# Tuning an antibody interface against ThiS

The target is ThiS from Bacteroidales, a protein involved in thiamine biosynthesis. The site spans several strands and their neighboring loops and extends toward the C-terminal tail. The binder is an antibody Fv.

Target sequence: MKVQVNNKEVEMTPASTLTQLAAQLELPVQGIAIAVNNKMIPRSEWEKFALQENDNLVVIKAACGG

Starting design: VH: QVQLQESGPGLVKPSETLSLTCTVSGGSISSGSYIWGWIRQPPGKGLEWIGSIIVGGATTYNPSLKSRVTISVDTSKNQFSLKMNSMTAADTAVYYCARIDLLPDKSNSRKSFLAFIYWGQGTLVTVSS VL: QSALTQPPSVSGAPGQRVAISCTGSSAKVGDDYYMHWYQQLPRTAPKLLIYGNSNRPSGVPDRFSGSQSGTSASLVITGLQPEDEADYFCQSTLLSEMTQVFGTGTKVTVL

A model of the two together, with the target as the first chain:
């Protein structure tokens, strides 16, 4: 399964969730926001949000301090 | 159509705290998962991003202002707010609230960009004794 | 944060072409950086004019165009109209962060 993350292609296991994507990309536990297909997905929904082929993801890190 | 309106005092004394509120109408601040930001513009000068917030998520500040800025959300009032401590004459500016949207690239729908699409009218804040 | 550098002013007669440059000195080059342009009419809030280097939002005339090469971007106005007299700001964005940097601004004067 292929998705776009910050305009770059990433391979994922089929039926992966946002939680699994965050783990695969080694994203920080806090200070992260993820949008899928132009919609921000609340962190409380990540474990149940199944990714699909060609989903477009934007991962935004809170850059405290610059 | 979503509309944003800034409110707060137009005059602040040096060393005091500025408190501004942006009221959102024509849409819910907690729905749609948007990014909400504050920008300022000294009279006759350019734009300076202050900070942004995602409801229920991350808050990010301009590093040059981070030590004295707090952005917060009140979902029950459909508002987000700016507090800026230790105001000086250099902080005199028009303050805007704005909504940041993810906009798709027209030639490649698999690309997206973050841009300020909806702006409030702005409110002038003067710092003077 | 460093502002992006723009010429302070440009001018042109109606119907002419003007170009506004926007140059970053230390901006990271690559796929992560994108330029936006905002138009600010006198005494109004800025309005998004160009996003993602070259995209026009609905309602923006096609005489406005944008491009980006390396750490530099350009806004071009063809067929200059009197209503185009405004301030224009570029903005760079790093897609992976919410940090925002605006240019120094350019006043366009229609002669």

Binder residues are marked VH or VL, and residues without a chain label belong to the target. Numbering is sequential along each chain. At the site, nonpolar A33, M40, V58 and I60 lie alongside polar N7, K8, N38 and N56. All structures here are modeled, and every effect on binding is a prediction, not a measurement.

## 1. VH I54E + VH L102M

VH I54, in CDR-H2, grazes A33 and M40, while VH L102, in CDR-H3, rests against N38 and V58. These replacements are expected to lower affinity for the target.

The variant has no reliable pose, so its contacts are unknown. A charge beside nonpolar A33 and M40 may be costly, but the methionine could also contribute. The starting design remains the running best.

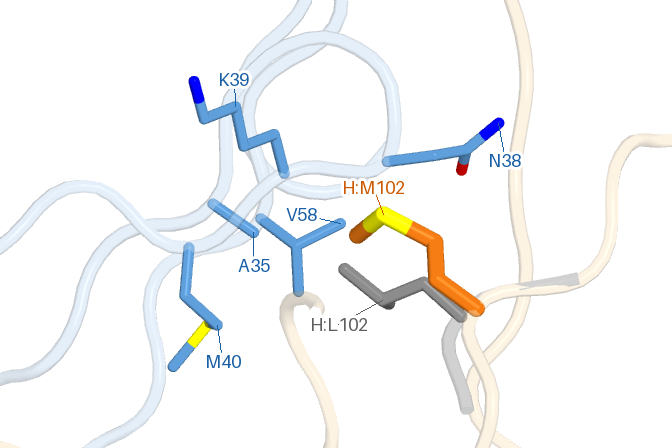
VH L102M near A35, N38, M40 and V58, with the old side chain gray, the new one orange and target residues blue. Throughout, dashed lines are the polar contacts of just the one model drawn; the discussion ignores those that don't recur across predictions.

## 2. VH I54R + VH T60D

Both positions lie in CDR-H2, where VH I54 brushes A33 and M40 and VH T60 sits against A63. With these replacements in place, the binder is predicted to underperform the running best.

Again the pose is uncertain. Variants with either charge at VH position 54 have now fallen short, which suggests a nonpolar preference, although each carries a second replacement.

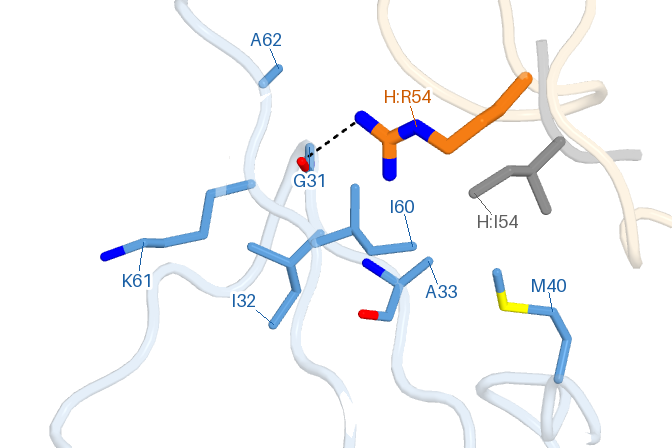
VH I54R with target residues including A33, M40 and I60.

## 3. VH R110H + VL S96D

VH R110, in CDR-H3, lies against N54, and VL S96, in CDR-L3, makes a backbone-to-backbone hydrogen bond with K61. With the pair introduced, predicted affinity falls.

No dependable structure emerges. Histidine may lack the reach of arginine, or aspartate may disturb the backbone pairing, and the two effects cannot be separated.

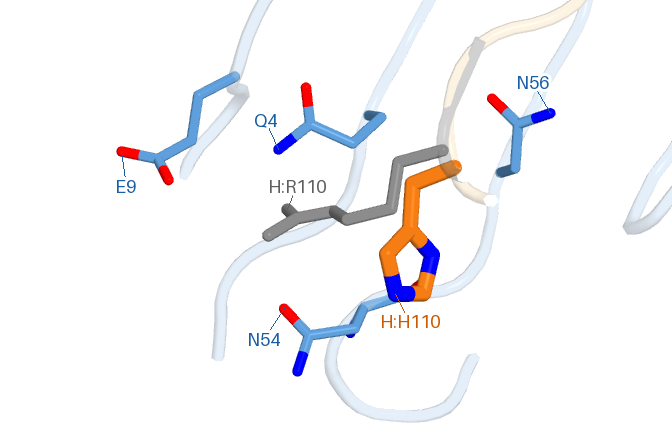
VH R110H with Q4, E9, N54 and N56.

## 4. VH S33N + VH T60D

VH S33, in CDR-H1, just reaches M40, and VH T60 contacts A63. The modeled interaction gains strength over the running best, and both replacements are carried forward.

VH N33 lightly touches K39 and M40. VH D60 sits against A62 and A63 and hydrogen-bonds to the A63 backbone, whose amide is a natural partner for a carboxylate. That bond may outweigh the lost contacts of VH P63 with G65 and VL L95 with N7, though neither replacement is tested alone. Since variant 2 also carries VH T60D, its setback more likely comes from VH I54R.

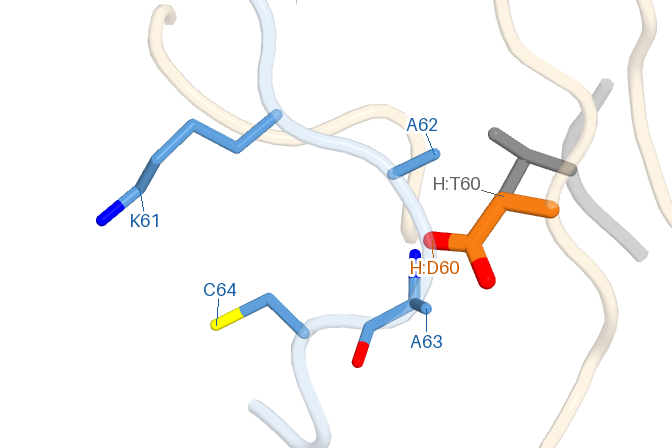
VH T60D beside K61, A62, A63 and C64.

## 5. VL D32Y

VL D32, in CDR-L1, forms a salt bridge with K8. If this replacement is made, predicted binding is far poorer.

The variant cannot be placed reliably on the target, but as a single replacement it pins the loss on this position. Tyrosine is bulky and neutral, so the likely cause is that K8 loses its negatively charged partner.

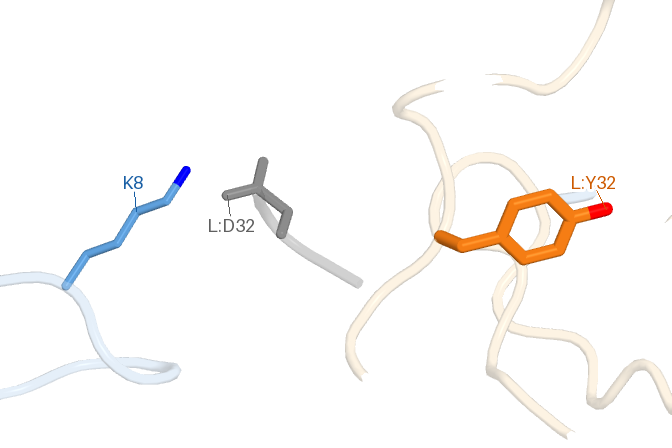
VL D32Y near K8, with the variant laid onto the earlier design's pose.

## 6. VH A58I

VH A58, in CDR-H2, touches only G31. Assessed with isoleucine here, the binder is predicted to outperform the running best, and the replacement is kept.

VH I58 retains G31 and also reaches I32, A33, I60 and A62, while VH I54 settles against M40. The larger, branched side chain appears to cover a nonpolar patch that the methyl group of alanine leaves open.

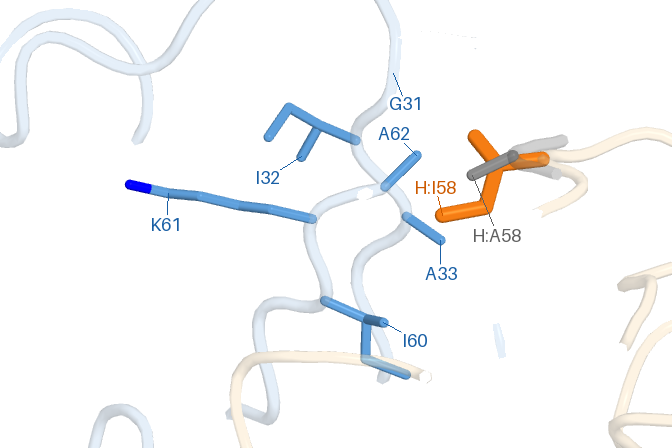
VH A58I among G31, I32, A33, I60, K61 and A62.

## 7. VH L102I + VH S112L

In CDR-H3, VH L102 contacts N38 and V58. VH S112 hydrogen-bonds to N38 and N56 and, through its backbone, to N7. The replacements are expected to raise affinity, and both join the running best.

VH I102 keeps only N38. VH L112 holds the backbone bond to N7 and now lies against N56. Nearby, VH R110 trades its packing against Q4 for hydrogen bonds from its backbone to Q4 and N56, and it also bonds to the N54 backbone. VH I35 loses its contact with M40. The gain may come from the whole loop seating better, and neither replacement can take sole credit.

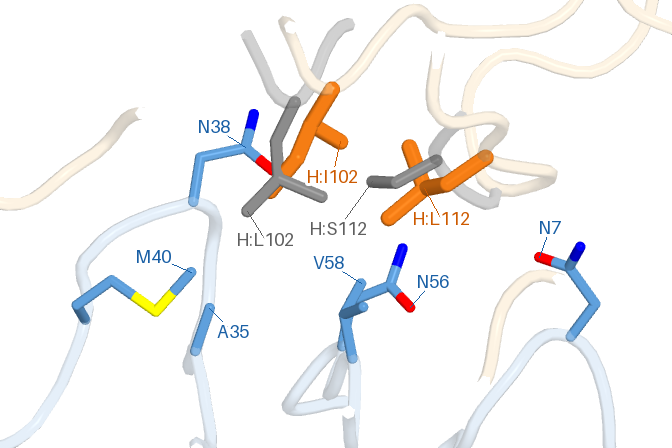
VH S112L and VH L102I with N7, N38, N56 and V58.

## 8. VH L112Q + VL L95F

VH L112 meets N7 and N56, and VL L95, in CDR-L3, leans on N6 and V58. With these replacements in place, the binder is predicted to underperform the running best.

Both new residues keep the same partners. Elsewhere some contacts appear, but the hydrogen bonds of VH R110 to Q4 and of framework residue VH K66 to the C64 backbone disappear. A small shift in fit is plausible, though the local contacts do not explain the loss.

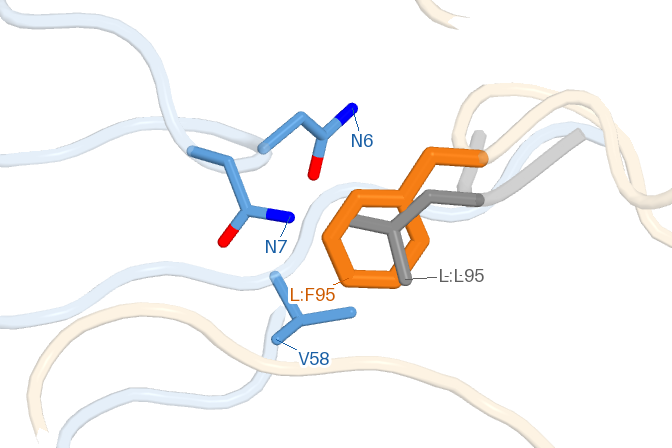
VL L95F beside N6, N7 and V58.

## 9. VH L114E + VL L95I

VH L114, in CDR-H3, rests on I60, and VL L95 on N6 and V58. With the pair introduced, predicted affinity falls sharply.

Modeling yields no trustworthy pose. Burying glutamate against I60 would strip water from a charge without offering it a partner. That is a likely cause, although the altered branching at VL position 95 may add to it.

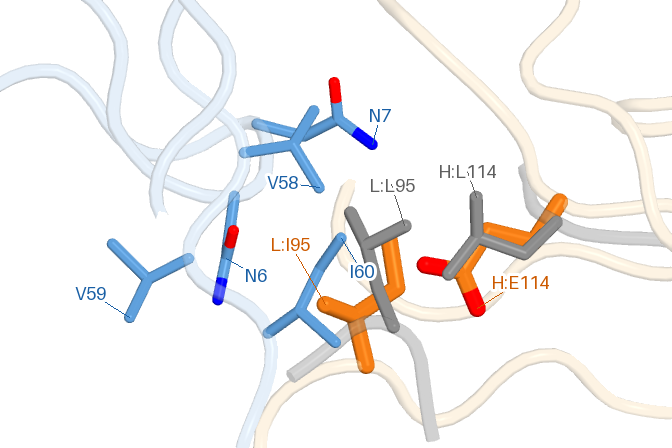
VL L95I and VH L114E with N6, N7, V58, V59 and I60.

## 10. VH I54D + VH Y61H

In CDR-H2, VH I54 sits against M40 and VH Y61 skims C64. The modeled interaction loses a great deal of strength against the running best.

The new contacts cannot be read with confidence. Aspartate continues the pattern of glutamate and arginine at VH position 54, supporting the inference that charge is unwelcome beside M40. The histidine's share is unknown.

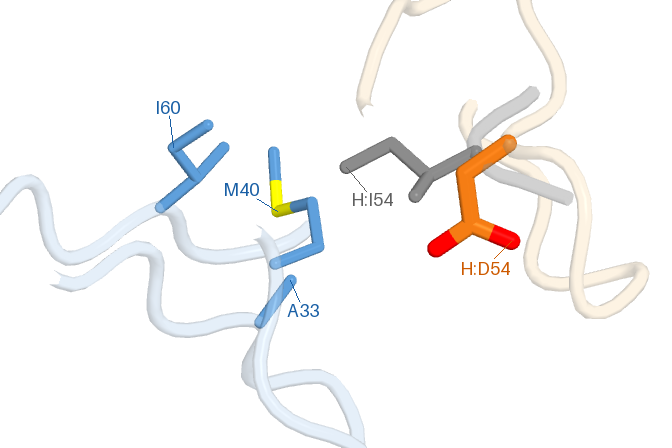
VH I54D near A33, M40 and I60, with the variant laid onto the earlier design's pose.

## 11. VH G32A + VH I35T

These CDR-H1 residues make only glancing contact, VH G32 with M40 and VH I35 with I60. If both replacements are made, binding is expected to be poorer.

VH A32 now presses on M40, but VH T35 has no steady partner, and VH K66 shifts to G65, losing its bond to C64. The added packing may not repay the loss of glycine's flexibility or isoleucine's nonpolar bulk.

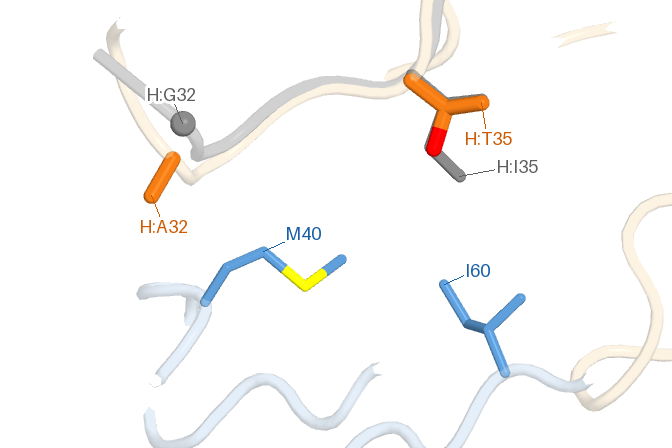
VH G32A and VH I35T with M40 and I60.

## 12. VH D60L + VH R110N

VH D60 contacts A62 and bonds to the A63 backbone, while VH R110 bonds to Q4, N54 and N56. Assessed with both replacements, the binder is predicted to fall far short of the running best.

VH L60 touches K61 and A62, but its side chain cannot hydrogen-bond. VH N110 keeps only the backbone bond to N56. VH I58 also loses I60, and VH K66 loses C64. Giving up polar anchors in separate parts of the site probably explains the size of the drop.

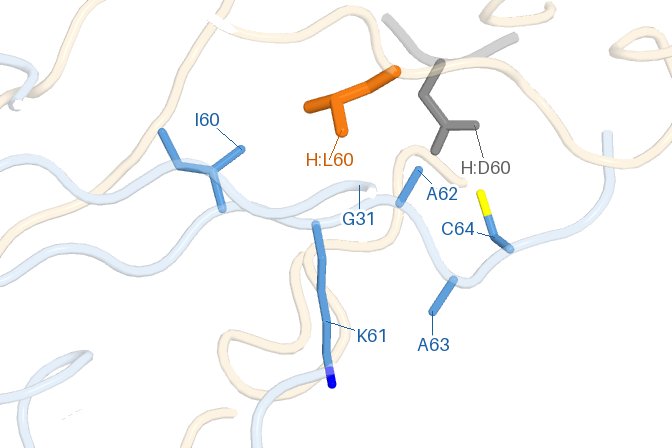
VH D60L with G31 and the stretch from I60 to C64.

## 13. VH L112S + VL E97K

VH L112, which meets N7 and N56, reverts to serine. VL E97, in CDR-L3, only brushes I60 and K61. The replacements are expected to lower affinity.

VH S112 keeps its bond to N7 and regains one to N56, yet VH R110 loses its bond to Q4 and VH K66 leaves C64. VL K97 grazes K61. Either the loss of leucine's packing or repulsion between these lysines could be responsible.

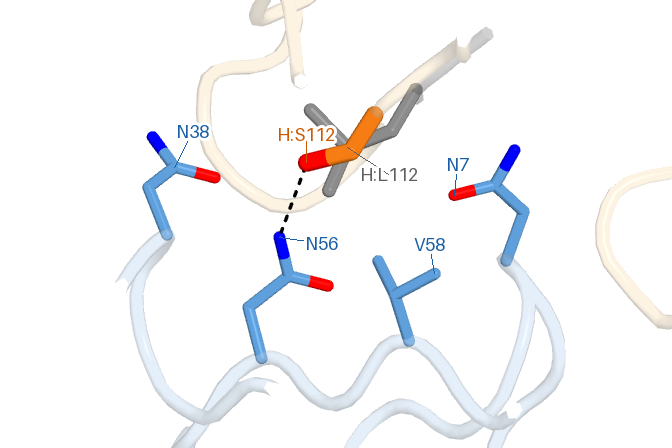
VH L112S with N7, N38, N56 and V58.

## 14. VH R110L + VH L112I

VH R110 bonds to Q4, N54 and N56, and VH L112 meets N7 and N56. With these replacements in place, the binder is predicted to underperform the running best by a wide margin.

VH L110 retains just the backbone bond to N56. VH I112 keeps the old contacts and adds V58, but VH L114 comes away from I60. The missing arginine is a likely cause, and isoleucine's branching near the backbone may also distort the loop.

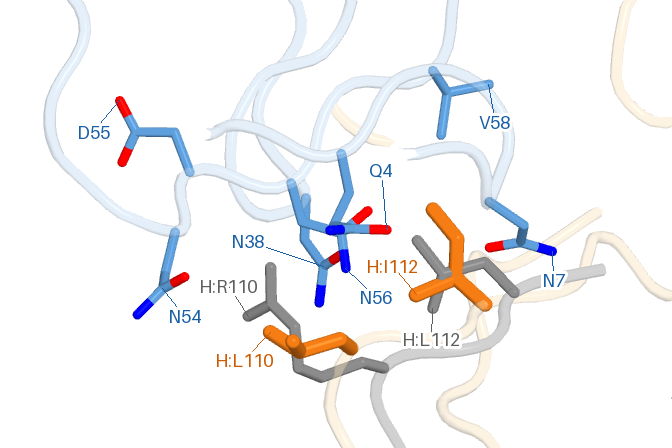
VH R110L and VH L112I with Q4, N7, N54, N56 and V58.

## 15. VH I102V + VH R110D

VH I102 lies against N38, and VH R110 engages Q4, N54 and N56. With the pair introduced, computed affinity falls steeply.

No pose is firm enough to interpret. Aspartate is much shorter than arginine and would bring negative charge near D55, while the smaller valine may leave a gap beside N38.

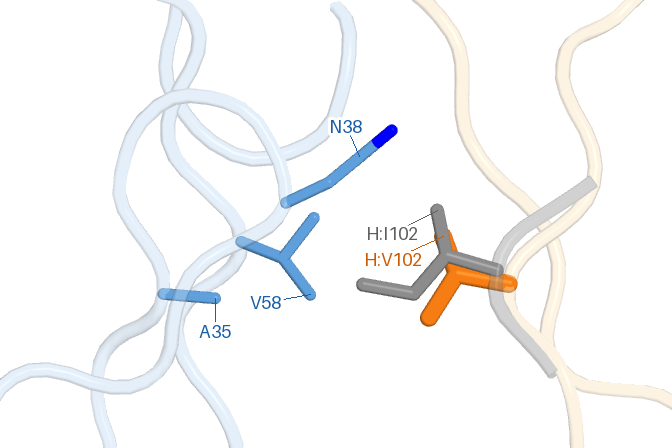
VH I102V near A35, N38 and V58, with the variant laid onto the earlier design's pose.

## 16. VL M98Q

VL M98, in CDR-L3, rests against I60. The modeled interaction loses strength against the running best.

VL Q98 still touches I60, and VH I102 and VH L112 even gain contact with V58. The chemistry of the contact probably matters here: glutamine is about as long as methionine, but its polar amide is a poorer match for isoleucine.

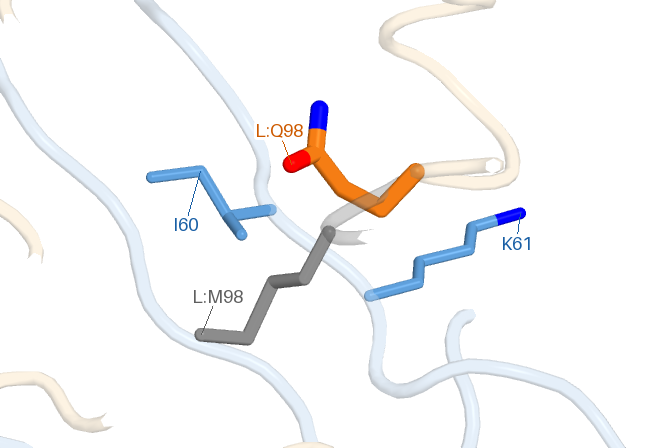
VL M98Q beside I60 and K61.

## 17. VH L112N + VL E97P

VH L112 meets N7 and N56, while VL E97 lightly touches I60 and K61. If both replacements are made, binding is expected to be far poorer.

VH N112 bonds to N7 and N56 and reaches V58, and VL P97 contacts A63. The backbone pairing with K61 moves from VL S96 to VL M98, suggesting that proline reshapes CDR-L3. The bonds of VH R110 to Q4 and VH K66 to C64 are also lost.

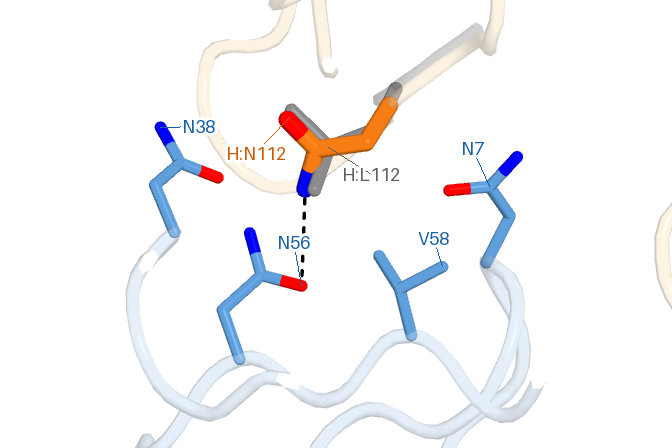
VH L112N with N7, N38, N56 and V58.

## 18. VH R110N + VH L112N

Together, VH R110 and VH L112 engage Q4, N7, N54 and N56. Assessed with asparagine at both positions, the binder is predicted to underperform the running best.

VH N110 keeps the backbone bond to N56, but it loses N54 and touches Q4 without bonding. VH N112 again bonds to N7 and N56 and contacts V58. The drop is milder than in variants 12 and 17, which each share one of these replacements, hinting that VH D60L and VL E97P carry costs of their own.

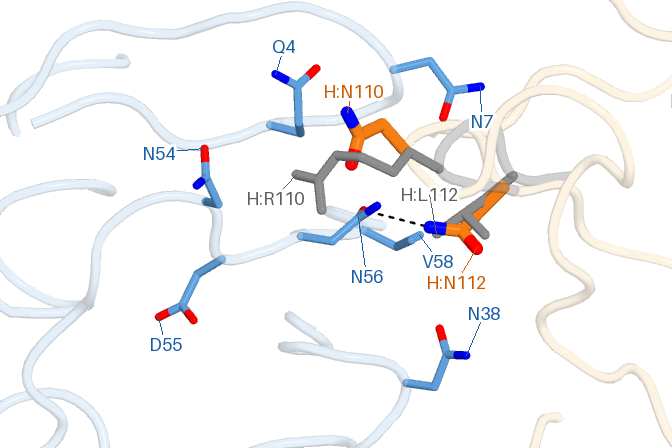
VH R110N and VH L112N with Q4, N7, N54, N56 and V58.

## The best design and what ThiS wants

The overall best is variant 7, which carries VH S33N + VH A58I + VH T60D + VH L102I + VH S112L and leaves VL unchanged. It is predicted to bind far better than the starting design, and its interface is modeled with confidence.

Final design: VH: QVQLQESGPGLVKPSETLSLTCTVSGGSISSGNYIWGWIRQPPGKGLEWIGSIIVGGITDYNPSLKSRVTISVDTSKNQFSLKMNSMTAADTAVYYCARIDILPDKSNSRKLFLAFIYWGQGTLVTVSS VL: QSALTQPPSVSGAPGQRVAISCTGSSAKVGDDYYMHWYQQLPRTAPKLLIYGNSNRPSGVPDRFSGSQSGTSASLVITGLQPEDEADYFCQSTLLSEMTQVFGTGTKVTVL

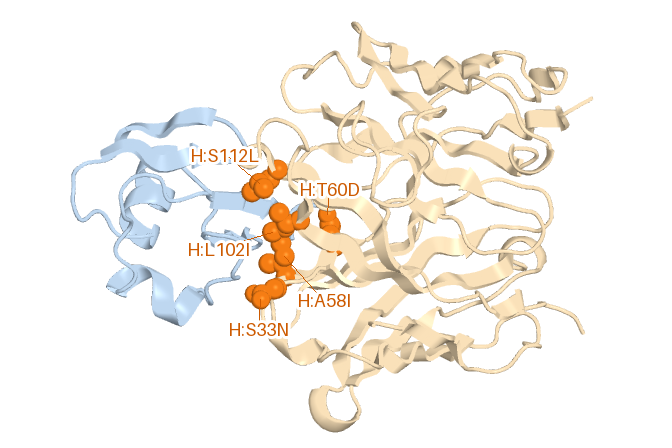
The whole final complex, with the target pale blue, the binder pale orange and the side chains that differ from the start as orange spheres.

The predictions favor nonpolar side chains over the surface formed by A33, M40, V58 and I60. Single replacements give the clearest support to VH I58 and VL M98. Paired ones point the same way for VH I54, VH L114 and VL L95.

Around that surface, they favor specific polar partners: an acid at VL position 32 for K8, aspartate at VH position 60 for the A63 backbone, and arginine at VH position 110 beside Q4, N54 and N56. Leucine is the preferred residue at VH position 112 and isoleucine accompanies it at VH position 102, though neither is tested alone. The final model also has hydrogen bonds from VH N33 to the M40 backbone, VL Y34 to N7, VL S96 to the K61 backbone and VH K66 to the C64 backbone.

The predictions argue against charge at VH positions 54 and 114, tyrosine in place of VL D32, glutamine at VL position 98, proline at VL position 97 and shorter substitutes for VH R110. They favor added nonpolar bulk where it fills open space and leaves the surrounding salt bridge and backbone hydrogen bonds intact.